# Mutating a nanobody against a bacterial SH3 domain-containing protein

The target was an SH3 domain-containing protein from Pseudomonadota, or possibly one domain of it: MKTISKLSIPLLIAMSGVVLAEADGPDYYRVHGVAENDVLNMRSEGHWRAGKVGEIPPGADCVRNLGCQGGLTMDEYMNLSKREQAAIQKKRPRWCLVEYQGTRGWVSGRYLAEGSCNR

The starting binder was a 120-residue nanobody: QWQLVESGGGLVQAGGSLRLSCTASGFSISRDGMAWYRQTAGNEREWVAFIRLSGRAYYAKSVKGRFTISRDNAKNTVYLQMNSLKPEDTAVYYCATITDPFFPGDPDHWGQGTPVTVSS

In silico complex, binder last:
């Protein structure tokens, strides 16, 4: 009998289960504040106990921004004292999902600076 | 020696315009965000404007729509175009380098400042 052609529904992958939107992020980071004999660890989740999935060398560029979680909001940055801001950053540290040389992982936002990716 | 040197400040009447410049020497601004701050007598410095490497700019609510930050990395210079000036804009204006990719944080390098006085 006649076969019904399968409908190809384009897969819309909403990243709703992961906080990928960042109101004010650059396209790329560079690694900053990591000692020459150390690395920035990439992790499976956005906390320091999560398993390591990769490394980024100190000073590396081309660290692609895929969105962050935690850290100050714009209202908190604009309206709170530096002491209050520091307390929030301790309670809710910023973790950012990044891609570096084909590997995706979460890194601590404290070791990120604005960067670029010029080849 | 690493320096940021602001220029272009002065006395201007309300409604007028000024263009501030800030030129770096001894280092390149090409890898940093750049910001302008201002300080009035008896107050802490306040953030005014921030520009990313991409050229995307952000402004404090009090100056949005009146001030424009821009950069020319080839000249190692950042600018602040100030239009529709008000007496409340009277301050010493400082440029600074910003490594924090999210917000203007604690700057790495500060300029010496350029005074701006807006008379009524």
């Amino acid at each position: 009998m006649k076969t019904i052609s399968k409908l190809s529904i384009p897969l819309l992958i909403a990243m709703s289960g992961v906080v990928l939107a960042e109101a004010d992020g650059p396209d790329y980071y560079r690694v900053h504040g990591v000692a020459e004999n150390d690395v920035l660890n990439m992790r499976s989740e956005g906390h320091w106990r999560a398993g390591k999935v990769g490394e980024i060398p100190p000073g590396a560029d081309c660290v692609r921004n895929l969105g962050c979680q935690g850290g100050l909001t714009m209202d908190e940055y604009m309206n709170l004292s530096k002491r209050e801001q520091a307390a929030i950053q301790k309670k809710r540290p910023r973790w950012c999902l990044v891609e570096y040389q084909g590997t995706r992982g979460w890194v601590s936002g404290r070791y990120l600076a604005e960067g670029s990716c010029n080849r | 020696q690493w320096q940021l040197v602001e220029s272009g400040g002065g006395l201007v009447q309300a409604g007028g315009s000024l263009r501030l410049s800030c030129t770096a020497s001894g280092f390149s601004i090409s890898r940093d965000g750049m910001a302008w701050y201002r300080q009035t007598a008896g107050n802490e410095r306040e953030w005014v404007a921030f520009i990313r490497l991409s050229g995307r700019a952000y402004y404090a609510k009090s100056v949005k729509g009146r001030f424009t930050i821009s950069r020319d990395n080839a000249k190692n210079t950042v600018y602040l175009q100030m239009n529709s000036l008000k007496p409340e804009d009277t301050a010493v204006y400082y440029c600074a380098t910003i490594t924090d990719p999210f917000f203007p944080g604690d700057p790495d390098h500060w300029g010496q400042g350029t005074p701006v006085t807006v008379s009524s």

At the outset, the nanobody's CDR3 loop lay against the target's Tyr29, Leu72, Arg94 and a helix bearing Met74 and Tyr77. CDR2 met the target's Glu114, on a strand, while CDR1 met its Arg30. Numbering runs sequentially along each chain and follows no antibody scheme.

All structures and binding changes here were computed, and none was measured. Each candidate was made from the best design so far, called the working design.

1. Asp100Asn/Phe103Tyr changed CDR3, where Asp100 had no steady contact and Phe103 rested on the target's Leu72, Met74 and Tyr77. Predicted binding was better than at the start, making this the working design. Tyr103 gave up the target's Met74 and hydrogen-bonded to its Gln89, while Asn100 still had no steady partner. Either the new bond or the removed charge may have helped.

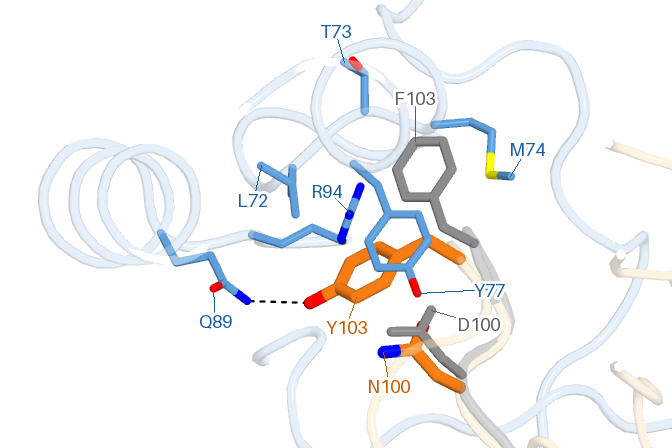
Asp100Asn/Phe103Tyr, with old side chains in gray, new ones in orange, and target residues including Leu72, Tyr77 and Gln89 in blue. Throughout, dashed lines are the polar contacts of just the one model drawn; the description keeps to bonds found in a majority of the models.

2. Phe102Leu/Gly105Val replaced a ring nestled among the target's Glu22, Tyr29, Cys68, Arg94, Cys96 and Gly109, and a glycine grazing its Tyr77. I read the prediction as a large loss for binding. No reliable bound arrangement emerged. Leucine may have filled the ring's space poorly, or valine may have restricted the loop.

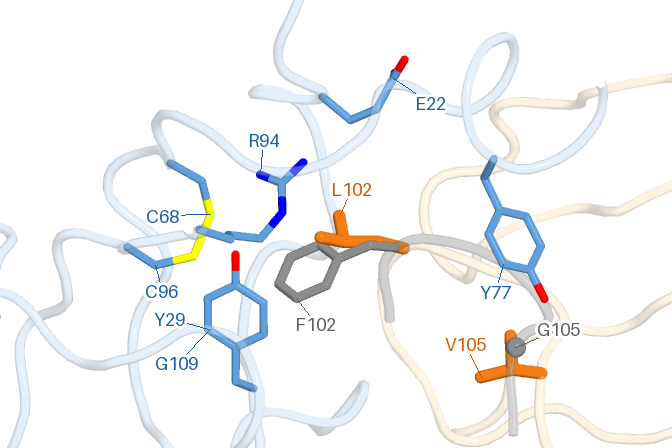
Phe102Leu/Gly105Val beside the target's Tyr29, Cys68, Tyr77 and Arg94.

3. Pro101Arg/Phe102Tyr altered the same ring and a proline touching the target's Pro26, Tyr29 and Leu112 through Glu114. The candidate was modelled as a badly compromised binder. Its placement was too uncertain to assign contacts. A long, charged arginine or an added hydroxyl could have been hard to accommodate.

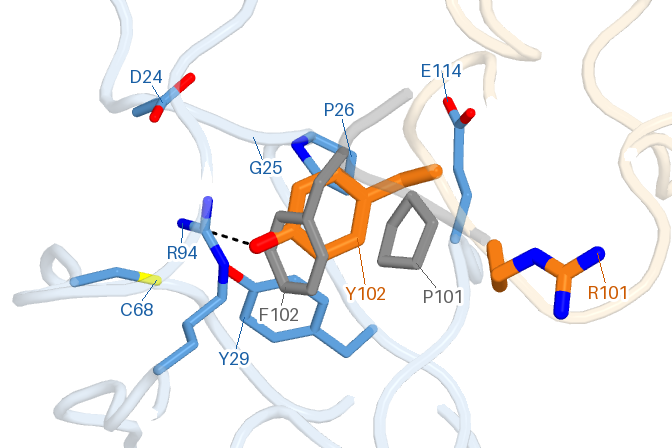
Pro101Arg/Phe102Tyr with the target's Pro26, Tyr29, Arg94 and Glu114.

4. Tyr59Arg/Phe102Leu paired leucine at 102 with a change to a CDR2 tyrosine that only brushed the target's Met78. This candidate was expected to fall far short of the working design. Again, no dependable complex emerged. The shared leucine was the natural suspect, though it was never tried alone.

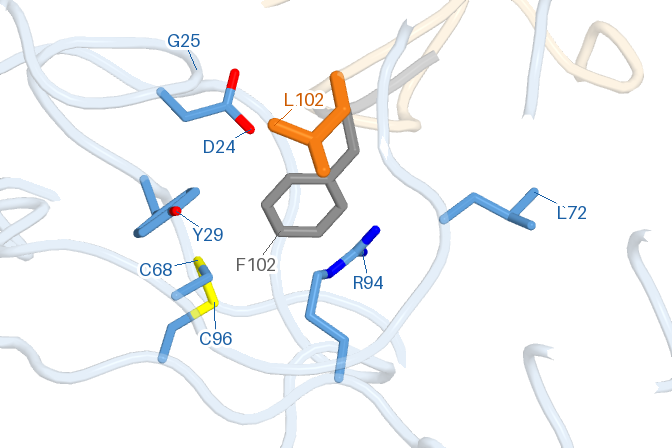
Phe102Leu among the target's Tyr29, Cys68, Arg94 and Cys96.

5. Tyr58Phe/Tyr103Phe replaced tyrosines that hydrogen-bonded to the target's Asp24 and Gln89, respectively. Predicted binding about equalled that of the working design, which was kept. Both bonds disappeared, as did one between binder Thr99 and target Glu114, but both rings stayed packed. Neither hydroxyl seemed essential, hinting that Asn100 had contributed to the earlier gain.

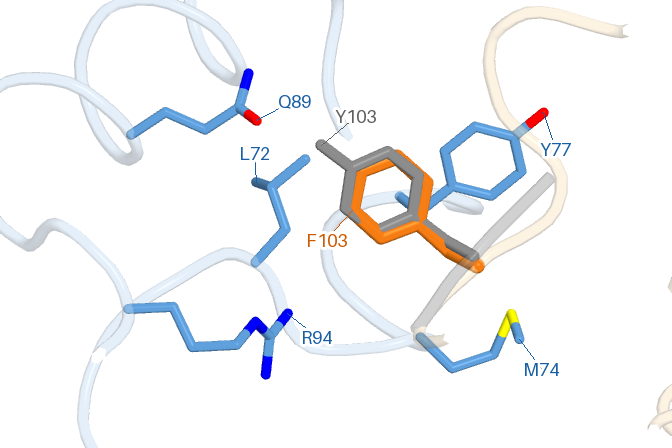
Tyr103Phe near the target's Leu72, Met74, Tyr77 and Gln89.

6. Phe102Asn/Pro104Trp replaced the nestled ring and a proline lying against the target's Met74 and Tyr77. As I see it, the prediction was a loss for binding. Asn102 kept only the target's Tyr29 and Arg94, while Trp104 retained the proline's packing but lost its backbone hydrogen bond to target Tyr77. New polar contacts elsewhere apparently could not compensate.

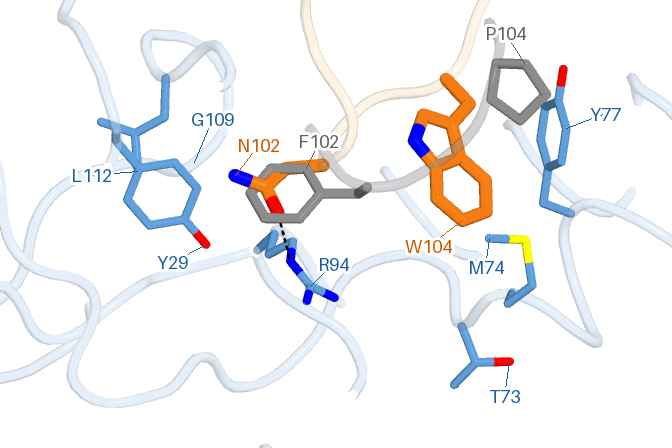
Phe102Asn/Pro104Trp with the target's Tyr29, Met74, Tyr77 and Arg94.

7. Ser54Asn/Thr99His changed a serine grazing the target's Glu114 and a threonine that touched its His32 and bonded backbone to backbone with Glu114. The candidate was modelled as a roughly equivalent binder and was not kept. His99 preserved both contacts, and Asn54 only skimmed the surface, which probably explains the tie.

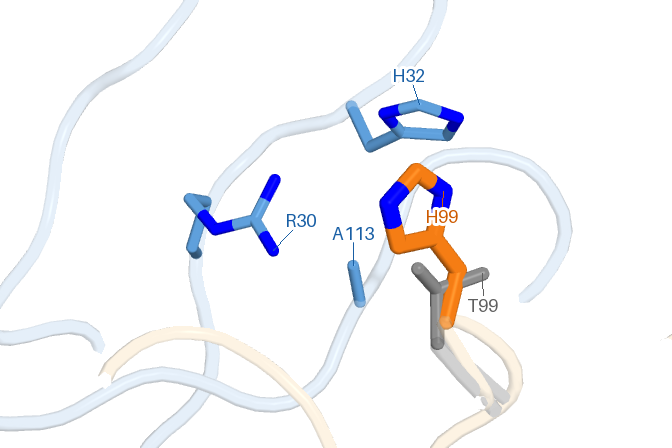
Thr99His beside the target's Arg30, His32 and Ala113.

8. Leu53Ala/Thr99Ile shortened a CDR2 leucine resting on the target's Glu114 and made the residue beside its His32 nonpolar. The candidate was expected to surpass the working design, and replaced it. Ala53 made a backbone hydrogen bond to target Glu114, while Ile99 lost its own but added packing against target Ala113. The nanobody also shifted, bringing its Phe50 onto the target's Met74 and Met78, and its Pro101 onto the same helix. The benefit may have come from this broader repacking.

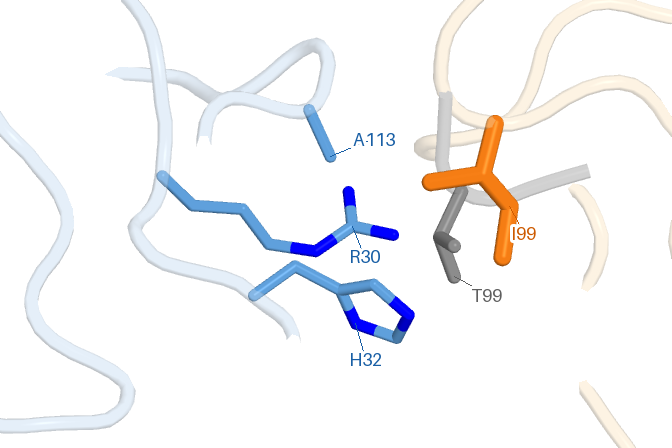
Thr99Ile beside the target's Arg30, His32 and Ala113.

9. Phe102Arg/Pro107Ala replaced a ring that now touched the target's Gly25, Met74 and Arg94, and a proline brushing its Tyr77. Predicted binding was far worse than the working design's. Arg102 sat close to target Arg94 and lost a backbone bond to target Leu72, while Ala107 made no steady contact. Repulsion between the positive charges was a plausible contributor.

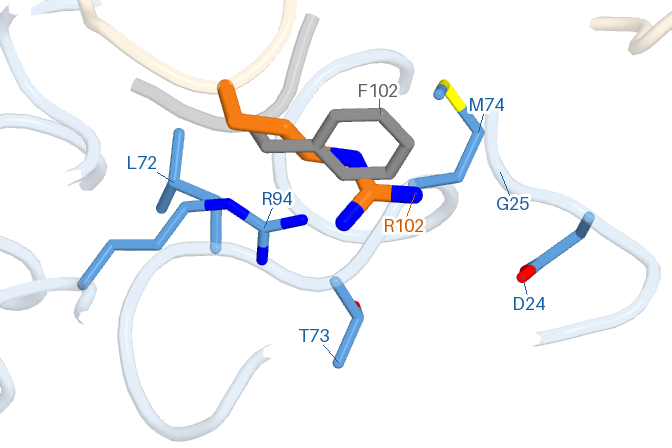
Phe102Arg with the target's Gly25, Leu72, Met74 and Arg94.

10. Ala53Ile/Ile98Val enlarged the alanine on the target's Glu114 and trimmed a CDR3 isoleucine lying against its Tyr77 and Met78. I took the prediction as a heavy loss. Ile53 reached target Gly115 but lost the backbone bond to Glu114. Val98 no longer touched the helix, and binder Phe50 lost target Met78, suggesting that a hydrophobic cluster had loosened.

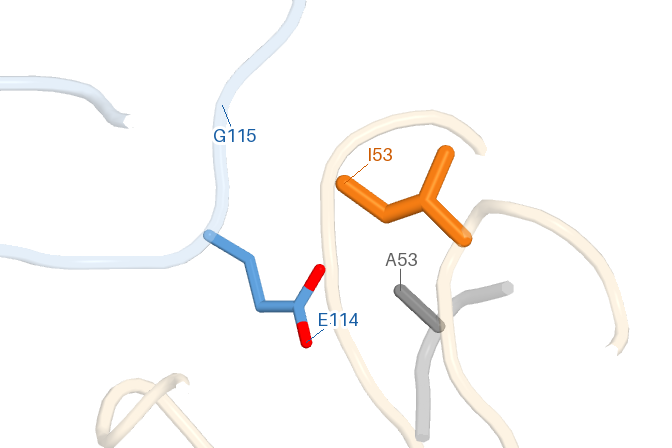
Ala53Ile next to the target's Glu114 and Gly115.

11. Asn100Phe/Asp106Ala changed two polar CDR3 residues. Asn100 by now hydrogen-bonded to the target backbone at Gly109 and Leu112, while Asp106 made a salt bridge with target Lys82 and a backbone bond to target Tyr77. The modelled binder was severely compromised. All those bonds vanished, leaving Phe100 grazing the target's Glu114 and Ala106 against its Lys82. Nonpolar side chains probably could not replace the lost polar links.

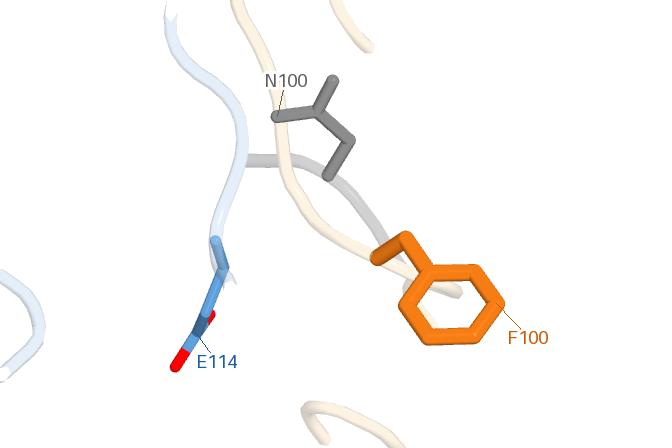
Asn100Phe near the target's Glu114, with the old binder laid onto the new pose.

12. Arg31Tyr/Pro101Asn replaced a CDR1 arginine that lay against the target's Arg30 and bonded to it through the backbone, and a proline on the target's Met74 and Tyr77. The candidate was expected to bind far less well. The nanobody shifted, with Tyr31 brushing target Glu114 and Asn101 bonding to that residue's backbone. Binder Asp32 also lost its salt bridge to target Arg30. Any relief from separating two arginines was seemingly outweighed.

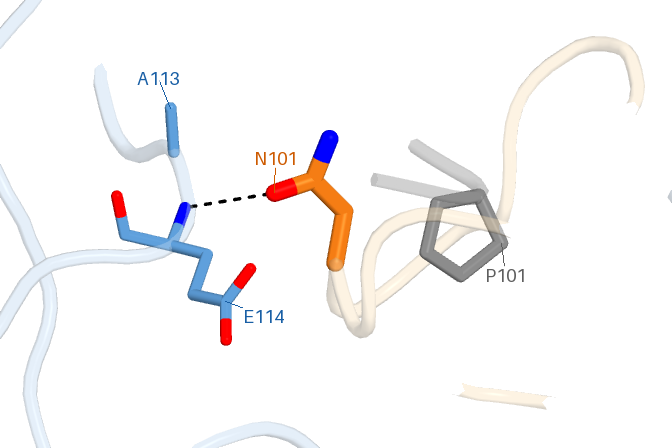
Pro101Asn near the target's Ala113 and Glu114, with the old binder laid onto the new pose.

13. Arg52Thr/Asp106Glu shortened a CDR2 residue bonded to the target's Gly25 backbone and lengthened the acid paired with its Lys82. Computed binding fell far below the working design's. Thr52 only skimmed target Glu114. Glu106 kept the salt bridge, but both it and binder Gly105 lost backbone bonds to target Tyr77, so geometry may have mattered alongside charge.

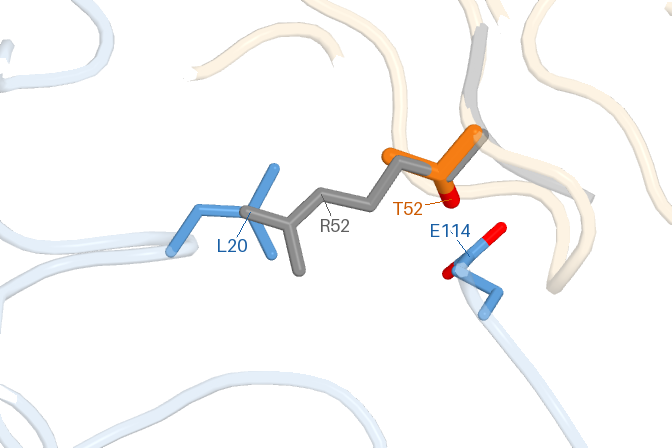
Arg52Thr with the target's Leu20 and Glu114, the old binder overlaid on the new pose.

14. Asp32Gln/Phe102Asn neutralized the partner of the target's Arg30 and removed the ring beside its Met74 and Arg94. To me, the prediction was a plain loss. The nanobody shifted, and Gln32 hardly reached target Arg30. Asn102 hydrogen-bonded to the target's Tyr29, Arg94 and Gly109, apparently too little to repay the missing salt bridge and ring.

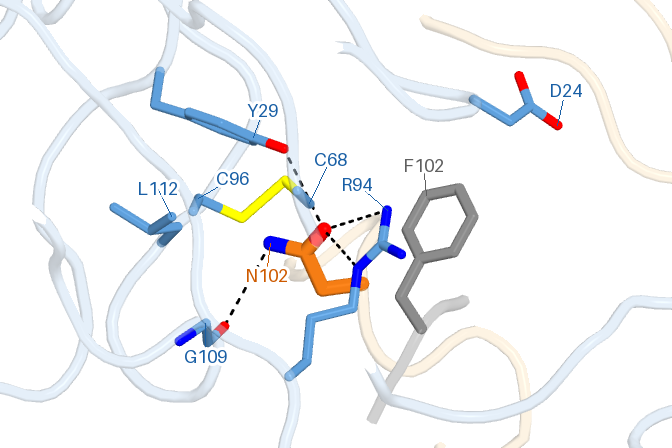
Phe102Asn among the target's Tyr29, Arg94 and Gly109.

15. Ala53Ile/Phe102Trp enlarged both the alanine on the target's Glu114 and the ring against its Gly25, Met74 and Arg94. The candidate was modelled as an improved binder and became the working design. Trp102 kept the old contacts and added target Pro26. Ile53 traded its backbone bond for contact with target Gly115, and binder Arg52 and Ile99 gained a salt bridge and a backbone bond, respectively, to target Glu114. The broader ring plausibly helped, though neither mutation was isolated.

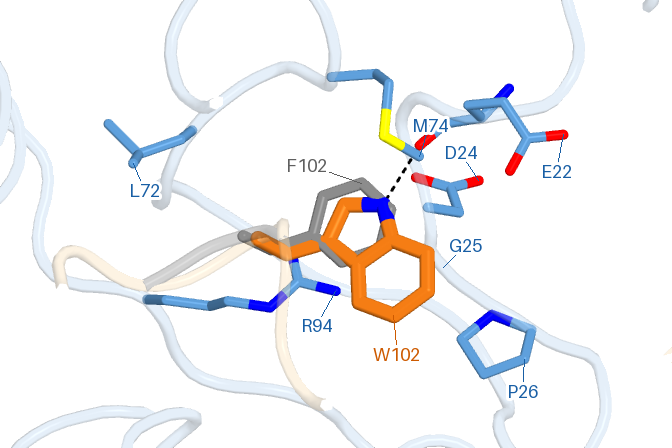
Phe102Trp with the target's Gly25, Pro26, Met74 and Arg94.

16. Phe50Met/Trp102Ile removed two aromatic side chains, one on the target's Met74 and Met78, the other against its Gly25, Pro26, Met74 and Arg94. The candidate was expected to fall far short of the working design. It could not be placed reliably, so contacts offered no explanation, but losing two flat packing surfaces was a likely cause.

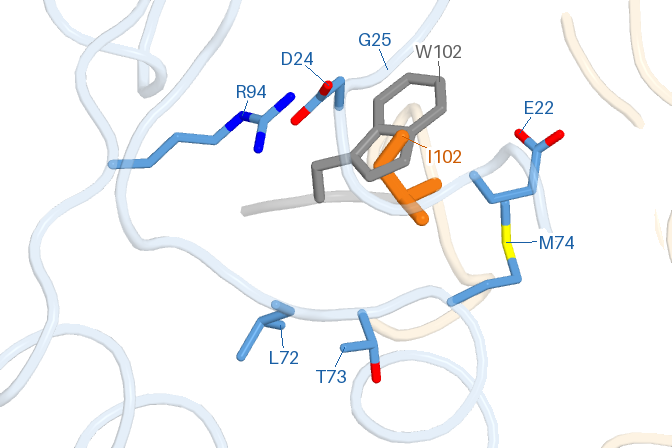
Trp102Ile near the target's Gly25, Met74 and Arg94, with the variant laid onto the earlier design's pose.

The best design overall was candidate 15, predicted to bind far better than the start: QWQLVESGGGLVQAGGSLRLSCTASGFSISRDGMAWYRQTAGNEREWVAFIRISGRAYYAKSVKGRFTISRDNAKNTVYLQMNSLKPEDTAVYYCATIINPWYPGDPDHWGQGTPVTVSS

It carried Leu53Ile/Thr99Ile/Asp100Asn/Phe102Trp/Phe103Tyr relative to the starting nanobody.

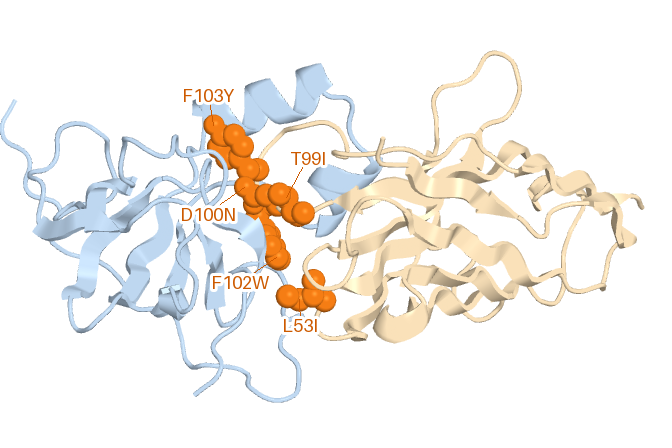
The final complex, with the target in pale blue, the binder in pale orange and side chains that differ from the start as orange spheres.

For this target, the predictions favored a large aromatic at binder position 102, phenylalanine or tryptophan, in the best design lying against the target's Met74 and Arg94. They also favored hydrophobic cover for the target helix from binder Trp47, Phe50, Ile98 and Pro101. Around that core sat matched polar groups: binder Asp32, Arg52 and Asp106 paired with target Arg30, Glu114 and Lys82, respectively, and binder Asn100 bonded to the target backbone. Isoleucines at binder positions 53 and 99 suited the surface around target Glu114, while 58 and 103 accepted tyrosine or phenylalanine.

The predictions disfavored candidates with aliphatic, small polar or positive side chains at 102, and those that replaced Pro101, shortened Ile98 or removed the polar partners. Because mutations came in pairs, these preferences are inferences about individual positions.